The starting design is a 74-residue minibinder that lays one strand along a strand of its target, the transcription antitermination factor NusG from Chitinophaga, and rests a helix on the adjoining surface. All structures and binding effects described here are predicted by computation rather than measured in a laboratory.

Target sequence: MFNEQPLAWYAVYTRAKCEKKVADLLTRKKVEHYYPVKQLVRGRKIVETPLFASYVFVHIPESRSWVVRETENVVNFVYWLEQPAIIPDHEIALIRHFLRDYEEVSVEHFPIQAGRESTSPSGGKIIQLGSSRVKVALNSLGCMLTASIPSREVRVIAGNKTANGHHY

Starting binder sequence: QEYDGKAKISLEKNDKGEPIIRVTFAPKVSDKVGGFSNIDFLLFKDEDDEDDEENIELKKKVALSIAMFLIENN

Co-folded model of the target and the binder:
């Protein structure tokens, strides 16, 4: 019987403005990855820009790290304590959720606070919520993900968010 | 307040006296979100936030939407 290494999310540094090229190469290599983009209006054009400049995320077992490192325009993995940093699945899921269902999604750097202390007393996650904005710390990525709550999306609640998150 | 036996939503205050919405997961559900037993939504006033009472139900709906998304995608 085989012992499979678990899949984990990692962040990969790319050469500047090569994020899409790296993502395309990873697709050809059959490497599961995530390259989050947002749309910006630049003059009369809509352009896609990386939400995290110079980053692509990969979902791999550790044994496939060489395939990623050998990809053209990849600089290296992001490291934490001399090991590739693992990004919790829920941080990736939050990025996807905000980009799908929210507006004006942006990433802000914030000073890294000591340790990972942004949890509730019961061991839960803390998310900041205003009337029109939501903010969540992505502690593994050292940033704050912020977005605007679309007023029309609020009329359809939780149990139907797949239907709500699709279209209008 | 309870949602489908999977979670409860309550308006509470944290240790600093700040208002929060707490979504508390049933034990089996918490395993799916990486072991979190709850998610606390720290309420803050942005520049457009003038009416807390009418907006609290909206904030609960947003909090529930995010919490259920995390359950379904972890």
């Amino acid at each position: 019987m085989f012992n499979e290494q678990p899949l984990a999310w990692y962040a990969v540094y790319t050469r500047a403005k090569c994020e899409k090229k790296v993502a395309d190469l990873l697709t050809r290599k059959k490497v599961e990855h995530y390259y989050p983009v947002k749309q910006l209006v630049r003059g009369r054009k809509i352009v896609e820009t990386p939400l995290f400049a110079s980053y692509v995320f990969v979902h791999i077992p550790e044994s496939r790290s060489w395939v990623v490192r050998e990809t053209e325009n990849v600089v290296n993995f992001v490291y934490w304590l001399e090991q590739p940093a693992i990004i919790p699945d829920h941080e990736i899921a939050l990025i996807r959720h905000f980009l799908r269902d929210y507006e004006e999604v942006s990433v802000e750097h914030f000073p890294i606070q000591a340790g990972r202390e942004s949890t509730s007393p019961s061991g839960g996650k803390i998310i900041q919520l205003g009337s029109s904005r939501v903010k969540v710390a992505l502690n593994s990525l050292g940033c704050m993900l912020t977005a605007s709550i679309p007023s029309r999306e609020v009329r359809v609640i939780a149990g139907n968010k797949t239907a709500n998150g699709h279209h209008y | 307040q309870e949602y489908d036996g999977k979670a409860k939503i309550s308006l509470e205050k944290n240790d600093k006296g700040e208002p929060i919405i707490r979504v508390t997961f049933a034990p089996k559900v918490s395993d799916k979100v990486g072991g979190f037993s709850n998610i606390d939504f720290l309420l803050f006033k942005d520049e457009d936030d003038e009416d807390d009472e009418e907006n609290i139900e909206l904030k609960k709906k947003v909090a529930l939407s995010i919490a259920m998304f995390l359950i379904e995608n972890n």

Binder residues N38, D40, L42 and F44 form backbone hydrogen bonds with target K125, I127 and L129, while the binder side chains I39, F41 and L43 lie against the same stretch. A binder loop reaches target S131, S132 and R133, and the binder helix runs from target L129 toward A93, L94 and H97. Every substitution below is in the binder, and the starting design is the initial running best.

The first variant, N38Q, lengthens a strand residue that hydrogen-bonds to target S122 and pairs with the backbone of target K125. It is predicted to be tolerated, without gain, and is not kept. The binder shifts, but glutamine retains both bonds, presumably because it offers the same neutral amide.

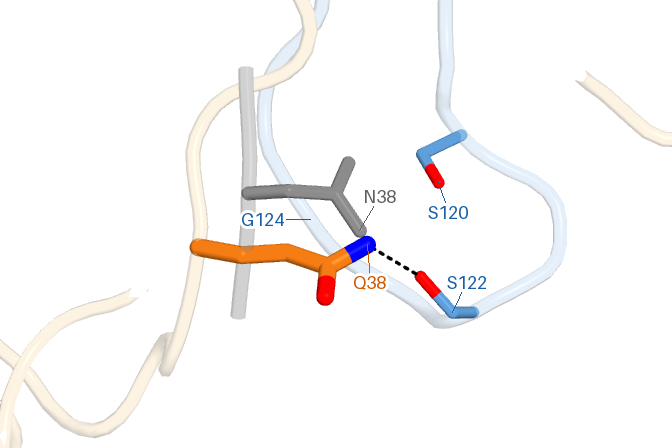
N38Q beside target S120, S122 and G124, with the old side chain in gray, the new one in orange and target residues in blue. Throughout, dashed lines are the polar contacts of just the one model drawn; some don't hold up in repeat predictions, and the text doesn't count them.

D49P replaces a loop aspartate that touches and hydrogen-bonds to target S131. The modelled interface deteriorates, and the binder can no longer be placed reliably. Proline lacks the carboxylate and restricts the backbone, either of which could unsettle this loop.

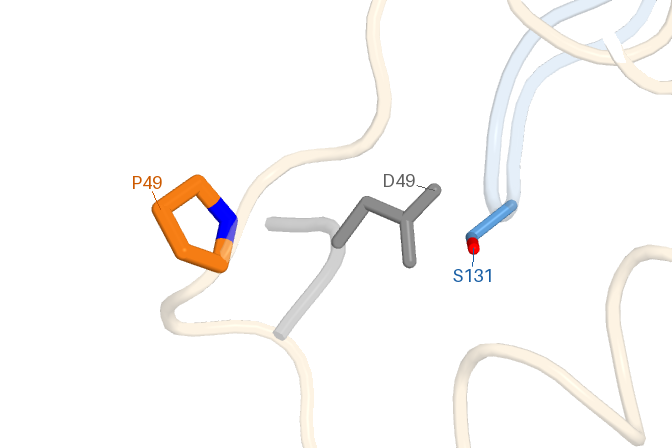
D49P with target S131.

N38L puts leucine in place of the asparagine bonded to target S122 and K125. This is expected to reduce affinity sharply, and no dependable binding arrangement emerges. Leucine is close to asparagine in size, so its branched, nonpolar end is the likely mismatch with the target's serine-rich loop.

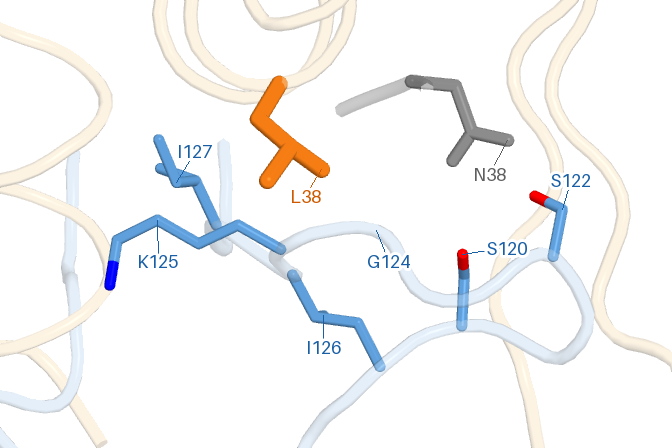
N38L near target S120, S122, G124 and K125.

In F41Q, the strand phenylalanine lying against target I127 and L129 becomes glutamine. The variant comes out far behind in the prediction, with its position on the target uncertain. A polar amide is probably a poor replacement for a ring that covers two hydrophobic side chains.

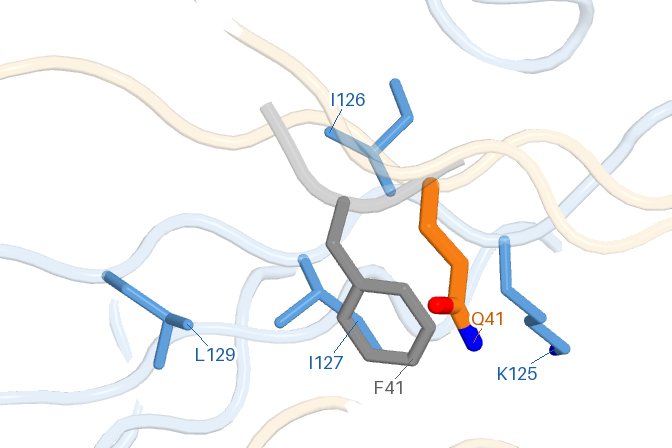
F41Q alongside target K125, I126, I127 and L129.

N74Q extends the binder's terminal residue, which only grazes target D89 and H90. The prediction is essentially unchanged, and asparagine stays. Glutamine just brushes target H90, consistent with a peripheral position where the two amides are interchangeable.

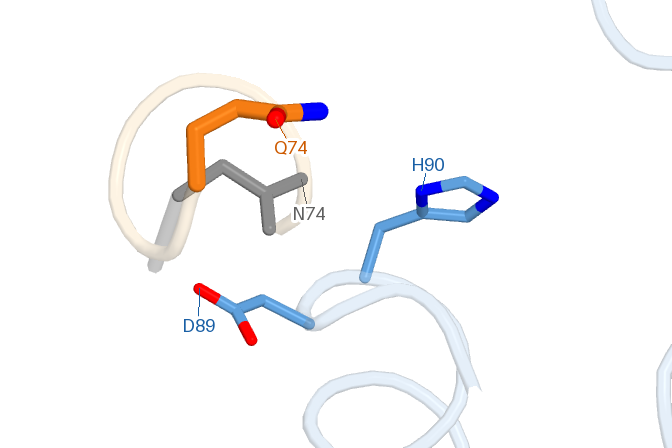
N74Q next to target D89 and H90.

K59A shortens a helix lysine that rests on target L129 and S131. The substitution is expected to hurt, and it leaves the binding geometry unresolved. Lysine has a long hydrocarbon stem beneath its charge, which may provide packing that alanine is too short to supply.

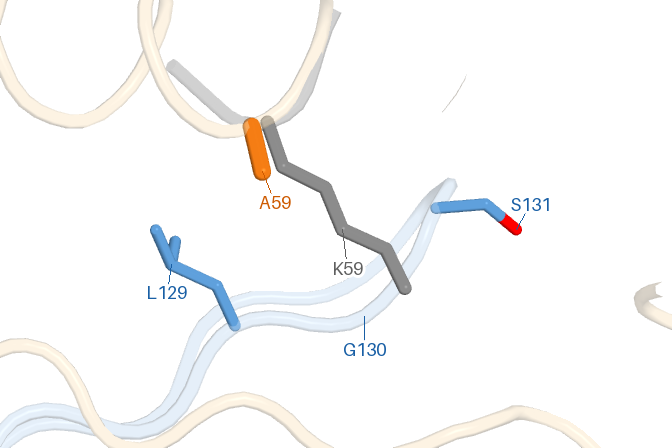
K59A facing target L129, G130 and S131.

D48Y places tyrosine at a loop position that has no consistent contact with the target. It is predicted to be damaging, with no well-defined complex. The contacts do not explain this result, although an effect on the binder's own loop shape is possible.

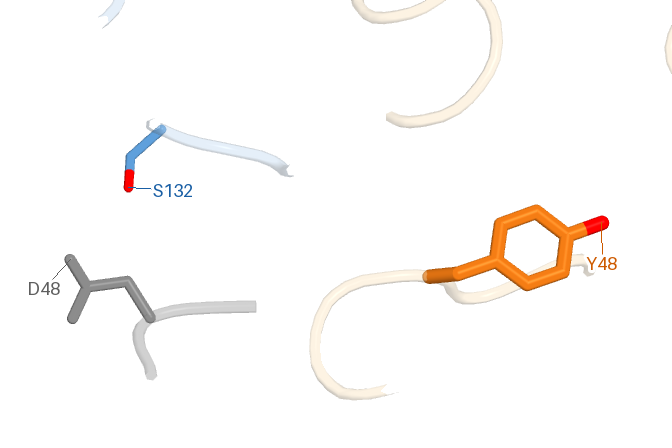
D48Y with target S132.

S65P alters a helix serine that lightly touches target H97. The variant falls behind the running best in the prediction, and its placement is unreliable. Proline cannot donate a backbone hydrogen bond, so it plausibly distorts the helix that presents the neighboring interface residues.

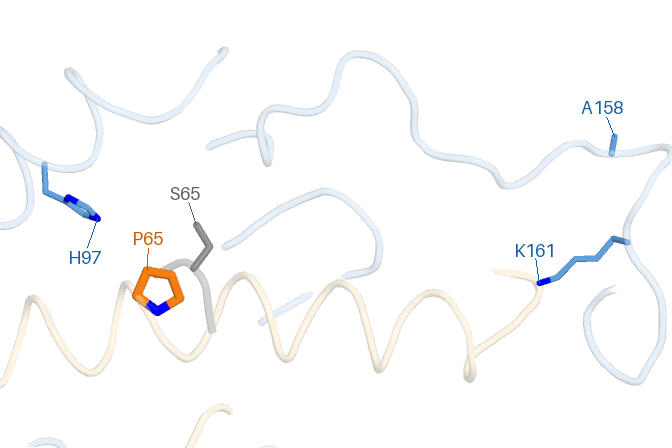
S65P near target H97, A158 and K161.

F41R exchanges the ring over target I127 and L129 for arginine. The modelled interface deteriorates severely, leaving no trustworthy set of contacts. As with glutamine, a polar end seems unsuited to this hydrophobic patch, and burying a charge would add to the cost.

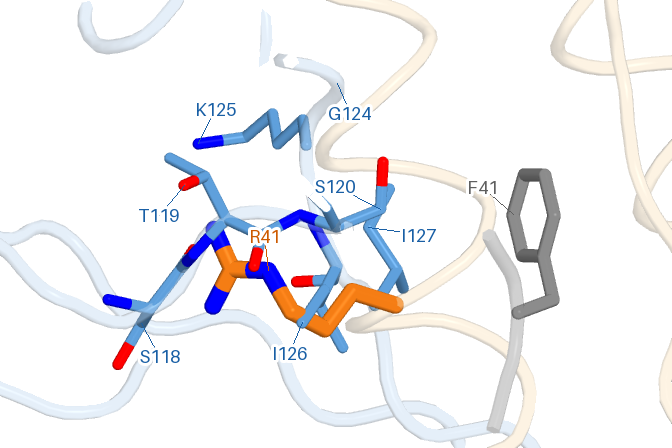
F41R with target residues including S120, K125, I126 and I127.

S65D introduces a carboxylate where serine makes its faint contact with target H97. The variant comes out about level in the prediction and is not carried forward. Aspartate hydrogen-bonds to target H97 and Y102, and the binder shifts: its D46 gains a hydrogen bond to target S131, while its I66 and L70 meet target F98 and K125, respectively. However, binder D40 loses its backbone pairing with target I127, which may cancel those gains.

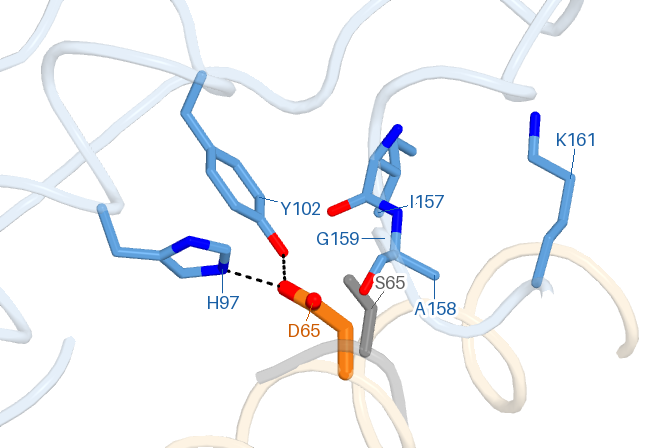
S65D with target residues including H97, Y102 and I157.

A63W installs tryptophan at a helix alanine in marginal contact with target L129. Affinity is expected to fall, and the model finds no convincing way to seat the binder. The bulky indole may not fit the space between the helix and the paired strands.

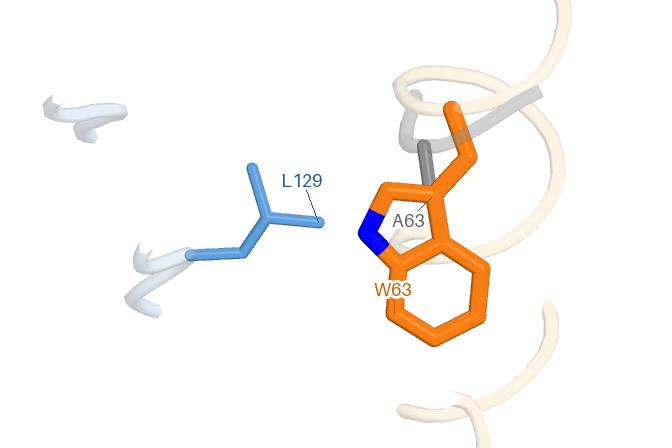
A63W beside target L129.

I39L moves the branch point of a strand side chain that lies against target K125 and I127. The modelled interface improves greatly, and this variant becomes the running best. Leucine packs against target K125, while elsewhere binder S65 gains a hydrogen bond to target H97 and binder N74 settles against target D89. The local contacts alone do not explain so large a gain; leucine's different shape may let the helix sit better.

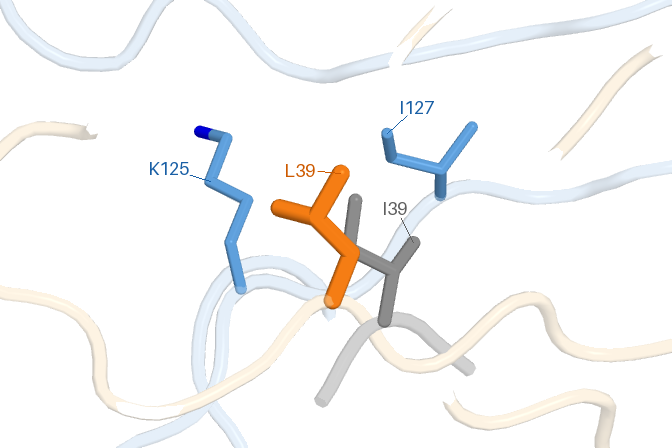
I39L alongside target K125 and I127.

With I39L in place, N38E changes an asparagine whose steady contact is now its backbone pairing with target K125. The substitution is predicted to be damaging. Glutamate hydrogen-bonds to target S122, but the backbone pairing is lost. Since the similarly sized glutamine is tolerated in the starting design, the negative charge may be responsible, though the two backgrounds differ.

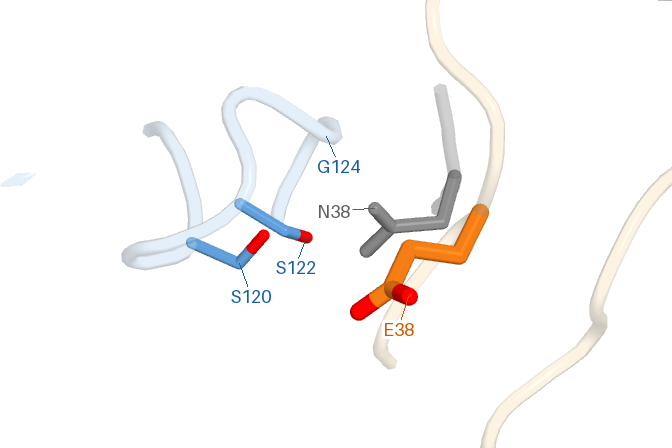
N38E near target S120, S122 and G124.

F41W enlarges the aromatic residue covering target I127 and L129. It is expected to hurt badly, and the binder has no clear position on the target. Taken with the glutamine and arginine variants, this suggests that the site needs phenylalanine's size and shape as well as its nonpolar character.

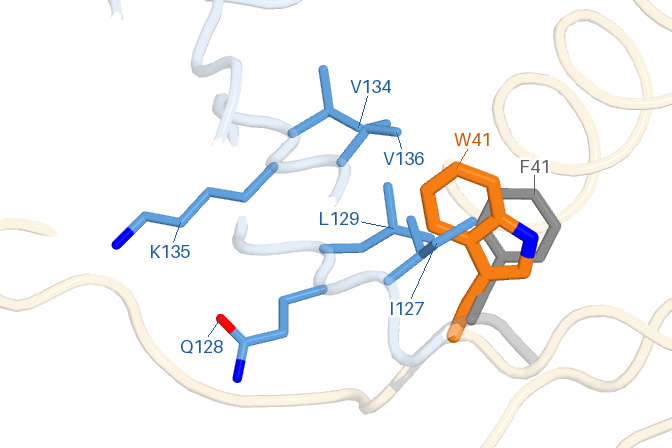
F41W with target residues including I127, L129, V134 and V136.

L58R replaces a helix leucine that, in the running best, contacts target E153, V154 and I157. The variant comes out ahead in the prediction, so L58R is carried forward with I39L. Arginine hydrogen-bonds to the backbone of target P150, and binder D46 gains packing against target S131. A long, flexible hydrogen-bond donor may suit the exposed backbone of these target loops better than leucine does.

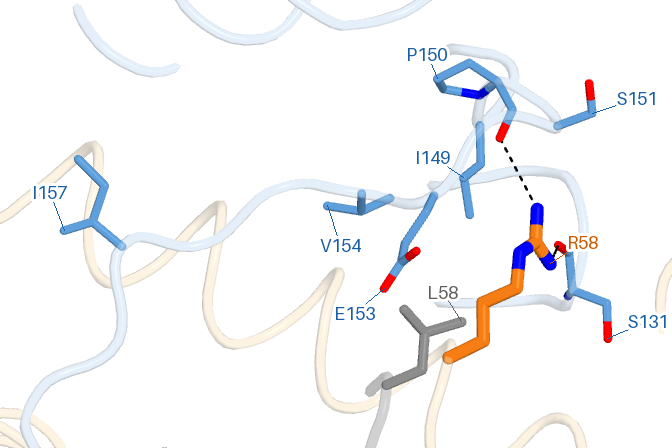
L58R with target residues including S131, P150, E153, V154 and I157.

N38S trims the side chain of the residue whose backbone pairs with target K125. This is expected to enhance affinity, and it joins I39L and L58R in the running best. Serine preserves the pairing, and the new bonds appear at its neighbors: binder S37 hydrogen-bonds to the backbones of target S122 and G123, and binder D40 to target S120. A small, neutral, polar residue probably lets the target loop approach more closely than asparagine, glutamine, leucine or glutamate does.

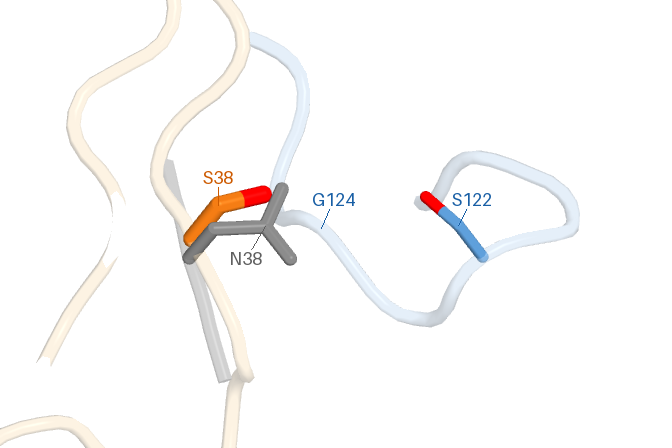
N38S next to target S122 and G124.

I66N puts an amide in place of a helix isoleucine that leans on target H97. The prediction places this variant far behind, without a settled binding arrangement, and isoleucine is retained. Asparagine offers less hydrophobic surface and is a poor helix former, and either property could contribute.

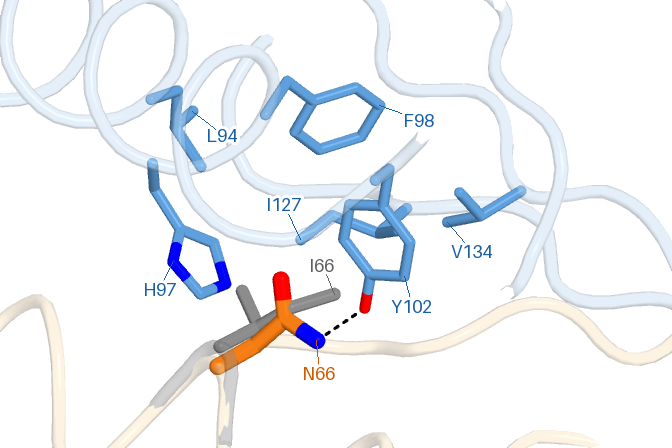
I66N among target L94, H97, F98, Y102, I127 and V134.

The best design overall is I39L/L58R/N38S, which comes out far ahead of the starting design in the prediction.

Final binder sequence: QEYDGKAKISLEKNDKGEPIIRVTFAPKVSDKVGGFSSLDFLLFKDEDDEDDEENIERKKKVALSIAMFLIENN

Its interface is modelled with confidence and retains the strand pairing with target K125, I127 and L129. At the margins, binder K61 forms a salt bridge with target E153, and binder Y3 lies against target H166, H167 and Y168. Binder R58 now bonds to the backbone of target S131 instead of P150, so its exact partner is uncertain.

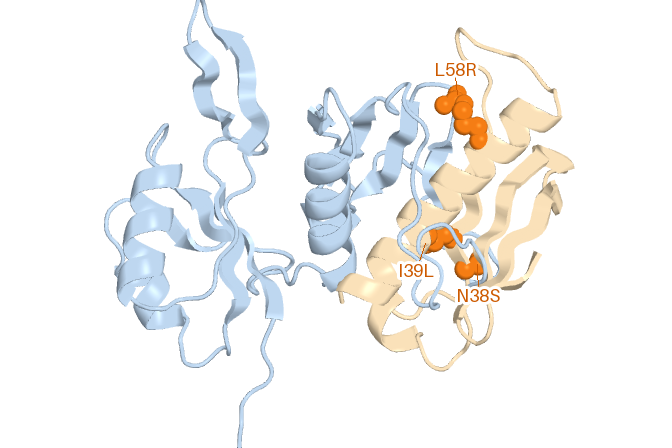
The whole final complex, with the target in pale blue, the binder in pale orange and the side chains of I39L/L58R/N38S as orange spheres.

Against this target, the predictions favor a binder strand that pairs with the target backbone from K125 to L129 and covers its side chains with well-fitted nonpolar residues. On the binder, that means leucine over isoleucine at 39, and phenylalanine at 41, where polar, charged and larger replacements all fare much worse. Binder position 38 does best with a small, neutral, polar side chain beside the target loop from S120 to G124; leucine and glutamate are disfavored there.

Along the binder helix, the predictions favor arginine at 58 within reach of target backbone, the long lysine at 59 against target L129, a small residue at 63, and hydrophobic isoleucine at 66 against target H97. They argue against proline at binder 49 or 65 and tyrosine at binder 48, while aspartate at 65 and glutamine at 74 make little difference. Added side-chain hydrogen bonds bring no predicted benefit in the variants that also lose backbone pairing, so the favored approach is to preserve that pairing and fit the side chains around it.